# Editing a minibinder against the ATP synthase epsilon chain

Our target was the ATP synthase epsilon chain from a Paracoccaceae bacterium: MHFDLVSPEKSVASIEVDAVDLPGVEGDMTAMDGHLPMLTSLRPGFVKARVGGDETRYVVAGGFVEITADSVTVLADEVFPEEEFTTPVLDDLVSRLEETASTKEMQEKDKAEKRLGDAISLRSQISH

We started from this 70-residue minibinder: SEAEYIFELFLRVAERISPDDGEWIEQFKEQFREPMEEGDPDVDEKIFRLLRRLFERIKEVYREKLEAAQ

Backbone model:
Amino acid sequence: MHFDLVSPEKSVASIEVDAVDLPGVEGDMTAMDGHLPMLTSLRPGFVKARVGGDETRYVVAGGFVEITADSVTVLADEVFPEEEFTTPVLDDLVSRLEETASTKEMQEKDKAEKRLGDAISLRSQISH
Amino acid sequence: SEAEYIFELFLRVAERISPDDGEWIEQFKEQFREPMEEGDPDVDEKIFRLLRRLFERIKEVYREKLEAAQ
């Protein structure tokens, strides 16, 4: 299955994988060969690409995923290799998401606050 | 080029989100071709801004489609 992970600024991954774990807004999900076509939004979280026994992890600051029977394409607002996702990087992301939430009302504010909460929860998963 | 690859991926997702209304997508295709055809010295900056605008438009259209499908 072909996996692409891109932002407007760069292509971070373009590789063949066995599976991809995705932080979907409606719940964590796994894409594999033969998955029904779907398109959904991603919350801030880990995208995990699995090849054999190996796993490569990326942090996304939200985005979208398109899944087909033989491909997974993640379009991310921002992407960080796991080793680059440090406390200062997370704090900057949280600050920007706080600002976004402050500009929204009603249902959009609820969605923005959930995104913010998901980003804050990543703090416990950062090793440095 | 890397920018062309990103653009093609964005277009594929855009067409998936908006299969019945592609006029806004065609406008981005034209805007992407213009800098490259003229050999503009600022081409990298223009392409980056275009890719960011396309991404933001994809997010807008996707949100609108979800709200309409409730």

Let's begin with the site, which lay mostly on strands. Target Val6, Pro8, Leu39, Phe64 and Leu75 offered a hydrophobic surface, accompanied by acidic Asp4, Glu9, Glu66 and Asp77. The binder met it with its first and third helices. All structures and outcomes here were computed, so experiments might tell a different story.

## Trial 1: Positions 55 and 56

The opening edits were phenylalanine 55 to valine and glutamate 56 to histidine, in the third helix. Predicted affinity fell sharply, and no reliable pose emerged. Binder Phe55 had rested against target Pro8, Leu75, Ala76 and Asp77. Valine may have been too short for that surface, although the histidine could also have mattered.

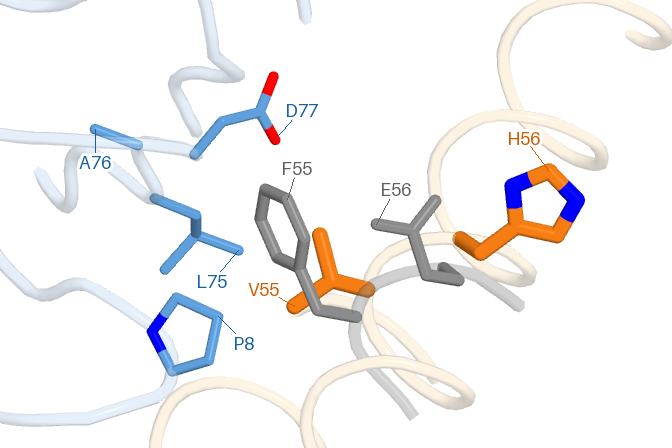
Phenylalanine 55 to valine and glutamate 56 to histidine, with old side chains gray, new ones orange, and target Pro8, Leu75, Ala76 and Asp77 blue. Dashes in these pictures mark polar contacts in a single prediction; only those that persist from model to model count as bonds in the text.

## Trial 2: Position 58

Further along that helix came isoleucine 58 to methionine. Predicted affinity rose, making this the running best. Isoleucine had grazed target Leu75, and methionine also brushed Phe64. Binder Ile17 and Phe55 now reached that ring too, though binder Tyr62 lost a hydrogen bond. Perhaps the flexible, unbranched side chain let its neighbors settle closer.

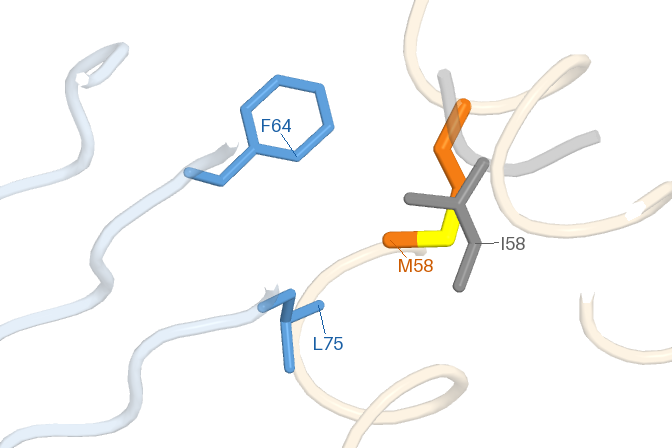
Isoleucine 58 to methionine, beside target Phe64 and Leu75.

## Trial 3: Position 55

What about phenylalanine 55 to methionine? Predicted affinity held steady, and the edit was set aside. Methionine kept contact with target Phe64, Leu75 and Ala76 while giving up Pro8 and Asp77, so an aromatic ring seemed unnecessary here.

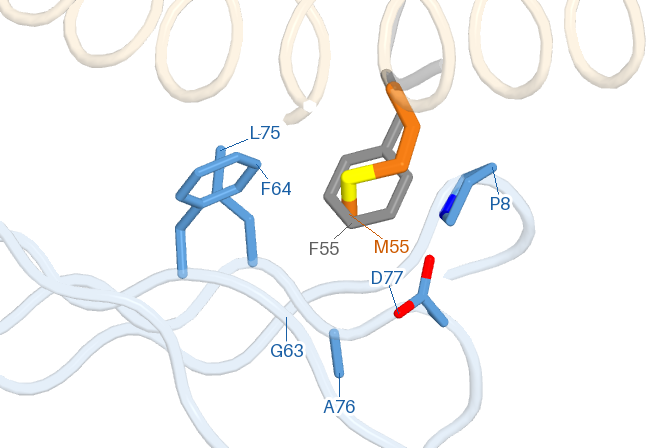
Phenylalanine 55 to methionine, near target Pro8, Phe64 and Leu75.

## Trial 4: Positions 48 and 67

With phenylalanine 48 to arginine and glutamate 67 to alanine, far apart on the third helix, predicted affinity hardly moved. Neither was kept. Arginine replaced packing against target Glu9 with hydrogen bonds to the backbone of Pro8 and Glu9, while alanine gave up a salt bridge to target Lys111. These changes may have canceled, or each mattered little.

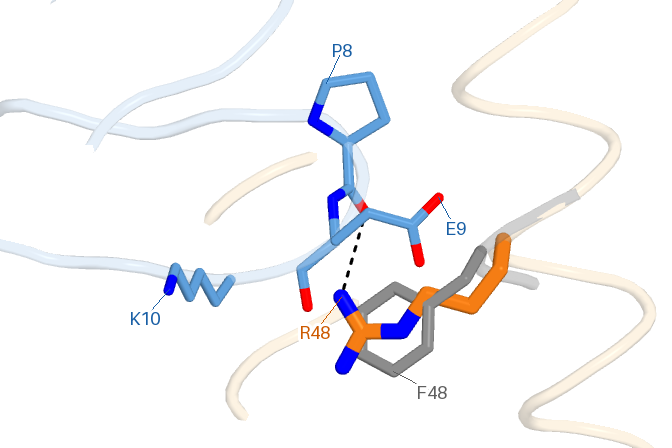
Phenylalanine 48 to arginine, beside target Pro8, Glu9 and Lys10.

## Trial 5: Positions 5 and 13

In the first helix, the edits were tyrosine 5 to histidine and valine 13 to proline. Predicted affinity fell steeply, and both were discarded. Tyrosine had hydrogen-bonded to target Asp4 and Ser14, and valine had touched target Glu66 and Leu75. The binder now sat differently, with histidine at target Glu26 and proline at target Phe64. Proline can disrupt helices, but either edit could have contributed.

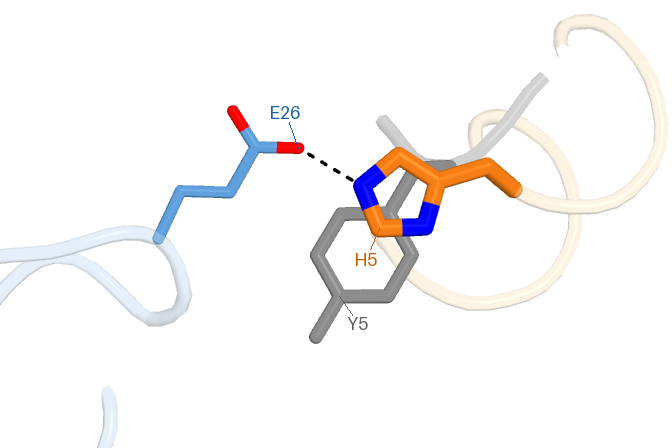
Tyrosine 5 to histidine near target Glu26, with the old binder laid onto the new pose.

## Trial 6: Position 5

Changing tyrosine 5 to phenylalanine removed just a hydroxyl. The fall in predicted affinity was large, and the running best stood. The hydrogen bonds to target Asp4 and Ser14 vanished, and the pose shifted, leaving the ring grazing target Val12. In this particular design, the hydroxyl may have helped position the first helix.

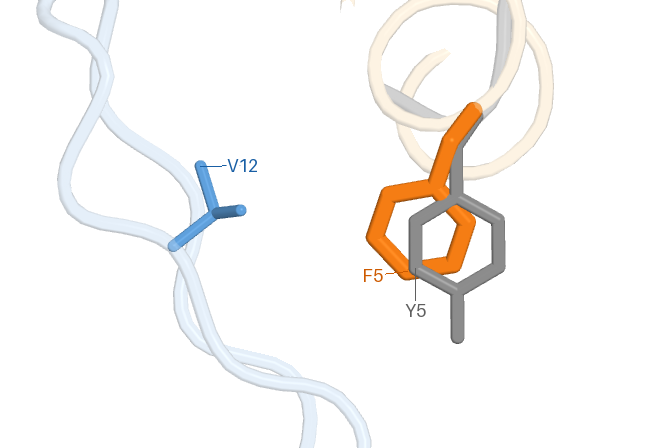
Tyrosine 5 to phenylalanine near target Val12, with the old binder laid onto the new pose.

## Trial 7: Positions 55 and 63

Here phenylalanine 55 to methionine came with arginine 63 to aspartate. Predicted affinity rose, and both entered the running best. Methionine again contacted target Phe64, Leu75 and Ala76. Binder Arg63 had placed a positive charge beside target Lys111, whereas aspartate formed a salt bridge with it. Since methionine alone had been neutral, turning repulsion into attraction probably supplied the gain.

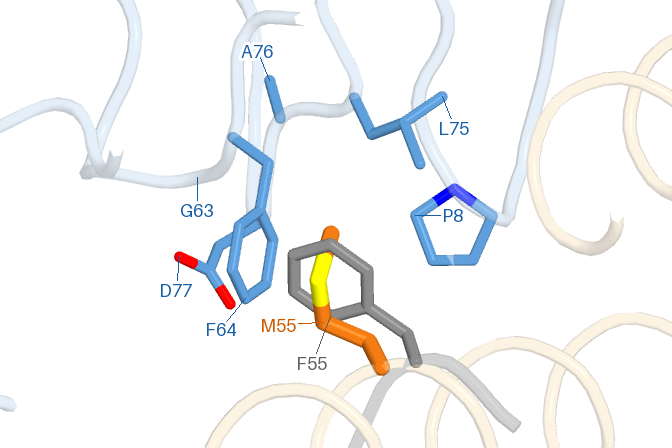
Phenylalanine 55 to methionine, near target Phe64, Leu75 and Ala76.

## Trial 8: Positions 12 and 59

After arginine 12 to histidine and lysine 59 to proline, predicted affinity fell heavily, and neither stayed. Histidine had a hydrogen bond to target Glu66 in place of a salt bridge. Proline still touched target Phe64 but lost lysine's bridge to Asp77. Lost charge pairing and a strained third helix were both plausible causes.

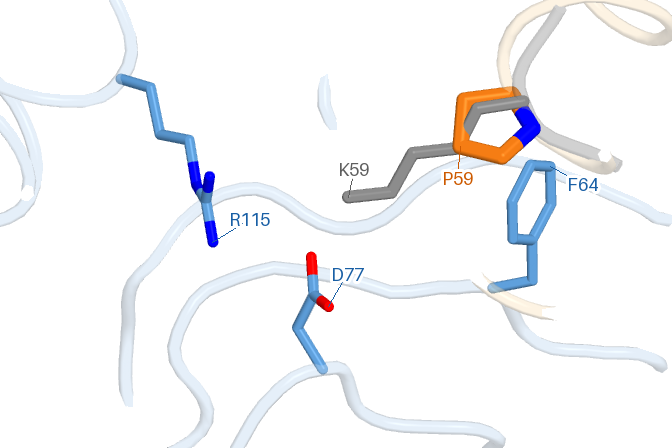
Lysine 59 to proline, near target Phe64, Asp77 and Arg115.

## Trial 9: Position 48

Tried alone, phenylalanine 48 to arginine left predicted affinity essentially unchanged and was not adopted. The ring had lain against target Pro8 and Glu9. Arginine lost the former and formed a salt bridge with the latter, apparently an even trade.

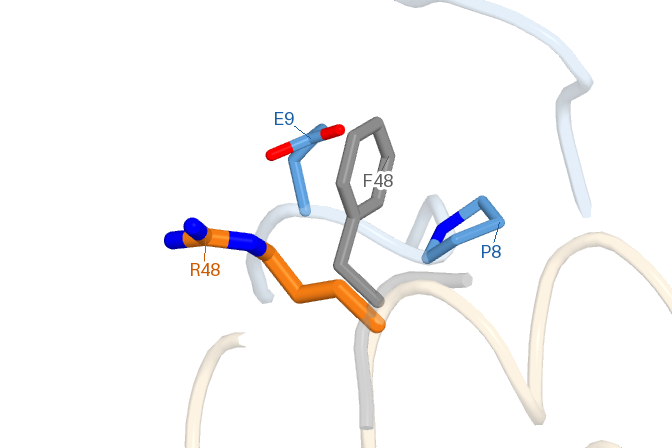
Phenylalanine 48 to arginine, beside target Pro8 and Glu9.

## Trial 10: Positions 56 and 58

Next came glutamate 56 to tyrosine and methionine 58 to arginine. Predicted affinity fell far below the running best, with no trustworthy pose. Glutamate had sat near the like-charged target Asp77, and methionine against target Phe64. Putting arginine into that hydrophobic contact may have been costly, though tyrosine's bulk could not be excluded.

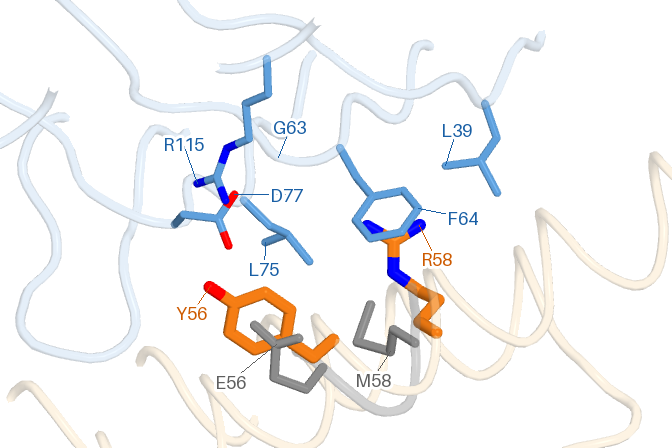
Glutamate 56 to tyrosine and methionine 58 to arginine, laid onto the earlier pose near target Phe64, Leu75 and Asp77.

## Trial 11: Positions 5 and 59

This trial paired tyrosine 5 to phenylalanine with lysine 59 to histidine. Predicted affinity rose, and both were carried forward. Phenylalanine left target Asp4 for Ser11. Histidine kept contact with target Phe64, added Gly63, and exchanged the Asp77 salt bridge for a hydrogen bond. Being mostly neutral, it may also have eased repulsion from target Arg115.

Remember that the same phenylalanine edit had fared badly alone. Histidine may have compensated, but the running best had also changed since then, so we could not assign the credit.

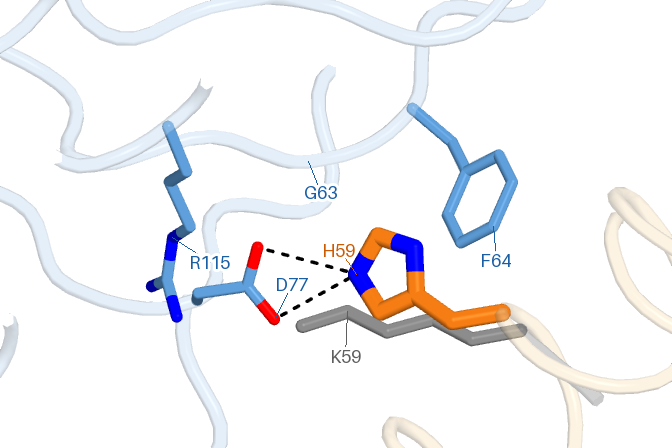
Lysine 59 to histidine, near target Gly63, Phe64, Asp77 and Arg115.

## Trial 12: Position 65

Late in the third helix, lysine 65 to leucine made no real difference to predicted affinity. Neither side chain made a lasting contact with the target, and lysine remained.

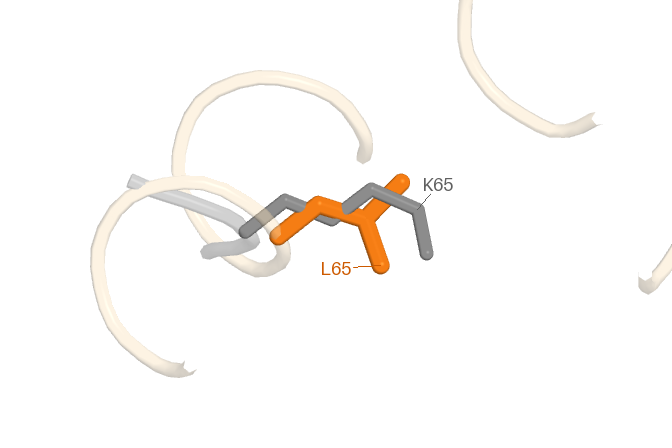
Lysine 65 to leucine, with no target residue close enough to draw.

## Trial 13: Positions 48 and 67

Phenylalanine 48 to arginine and glutamate 67 to alanine returned on the newer running best. Predicted affinity stayed level, and neither was retained. Arginine lost target Pro8 but hydrogen-bonded to the Glu9 backbone. Alanine removed a bridge to target Lys111, which again looked dispensable in this pairing.

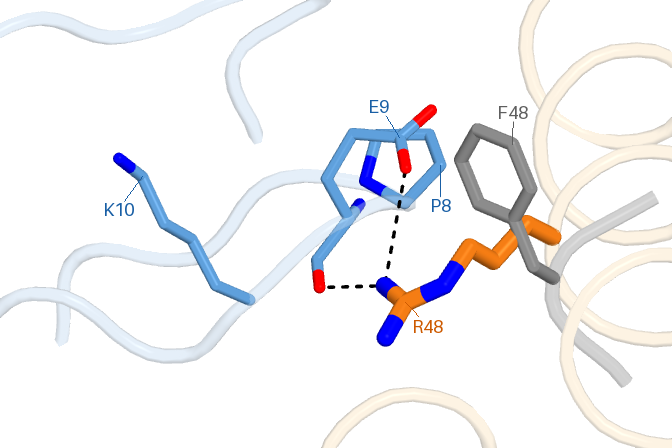
Phenylalanine 48 to arginine, near target Pro8, Glu9 and Lys10.

## Trial 14: Positions 9 and 51

For leucine 9 to lysine with leucine 51 to phenylalanine, predicted affinity was much the same, so both leucines stayed. Lysine preserved packing with target Asp4, Val6 and Thr73, presumably through its long hydrocarbon stem, and added a salt bridge to Asp4. Phenylalanine simply took over the contact with target Pro8.

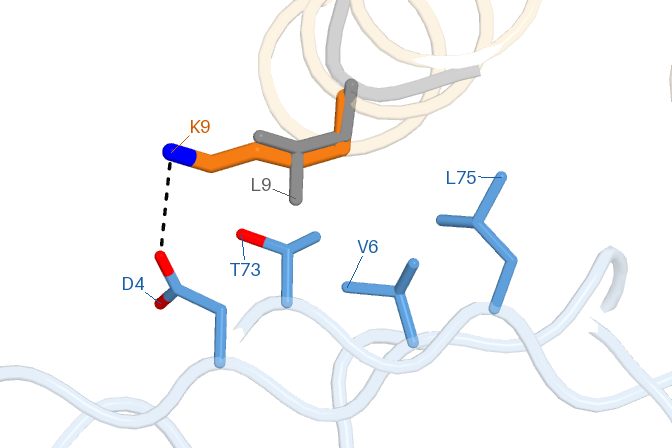
Leucine 9 to lysine, beside target Asp4, Val6 and Thr73.

## Trial 15: Positions 51 and 52

Then came leucine 51 to isoleucine and arginine 52 to lysine. Predicted affinity barely changed, leaving the running best in place. Both positions touched target Pro8 before and after, consistent with swaps of similar chemistry.

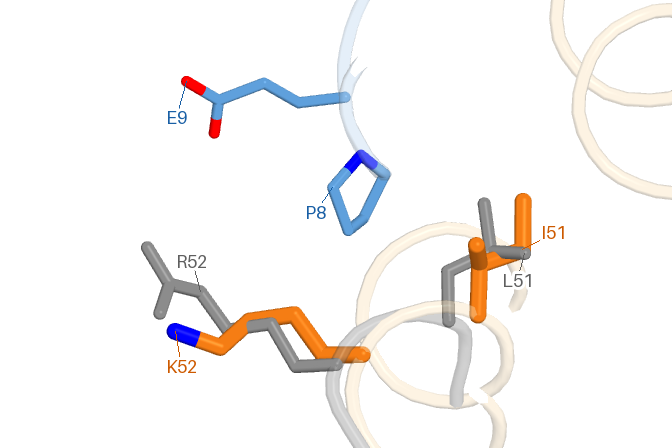
Leucine 51 to isoleucine and arginine 52 to lysine, near target Pro8 and Glu9.

## Trial 16: Positions 12 and 54

Arginine 12 to proline, with leucine 54 to tyrosine, brought a large fall in predicted affinity. Both were dropped. Arginine had formed a salt bridge to target Glu66 and a hydrogen bond to Thr73, while proline scarcely reached Glu66. Binder Phe10 also lost target Val6 and Ser7, suggesting a disturbed first helix. Position 54 made no stable target contact either way, though tyrosine might have affected the fold.

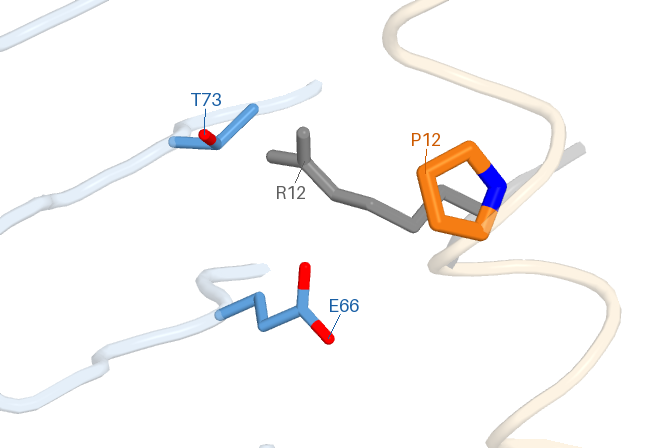
Arginine 12 to proline, beside target Glu66 and Thr73.

## Trial 17: Position 59

With histidine 59 to leucine, predicted affinity fell, so histidine stayed. Leucine still touched target Phe64 but lost Gly63 and the hydrogen bond to Asp77. This spot appeared to reward a polar group as well as packing.

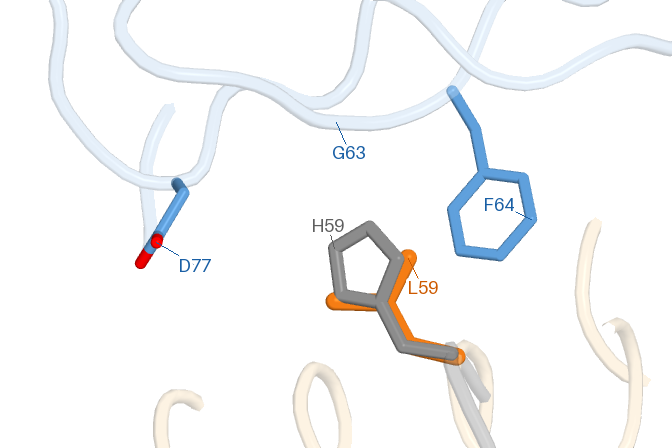
Histidine 59 to leucine, near target Gly63, Phe64 and Asp77.

## What this target wants from a binder

The overall best came from trial 11, with predicted affinity far above the start: SEAEFIFELFLRVAERISPDDGEWIEQFKEQFREPMEEGDPDVDEKIFRLLRRLMERMHEVYDEKLEAAQ

It carried tyrosine 5 to phenylalanine, phenylalanine 55 to methionine, isoleucine 58 to methionine, lysine 59 to histidine and arginine 63 to aspartate.

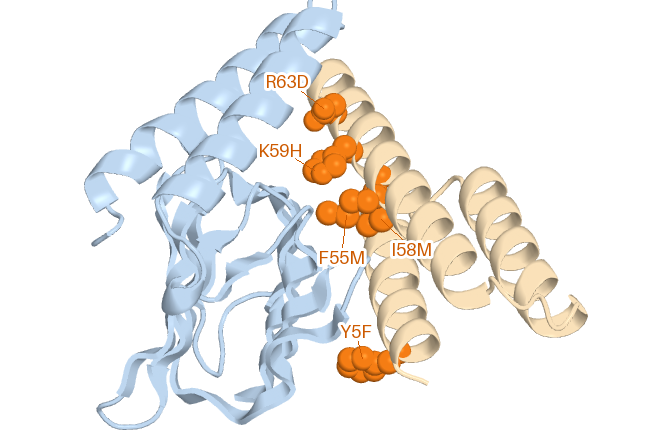
The final complex, with the target pale blue, the binder pale orange and the changed side chains as orange spheres.

So what should you take away? The predictions favored hydrophobic cover over target Phe64 and Leu75, supplied by binder Met55, Met58 and Tyr62 together with Phe10, Val13 and Ile17. Binder Ile6 and Leu9 extended that cover to target Val6.

Around it, they favored matched polar partners: binder Arg12 for target Glu66, binder Asp63 for target Lys111, and a side chain at binder position 59 that could both pack and hydrogen-bond to target Asp77. Binder positions 9, 48, 51, 52, 65 and 67 tolerated the edits tried, while the choice of aromatic ring at position 5 depended on context.

The predictions disfavored a positive charge at binder position 63 and leucine at 59. Helical prolines, a short side chain at 55 and a charge at 58 also looked worth avoiding, although each was tried only alongside another edit.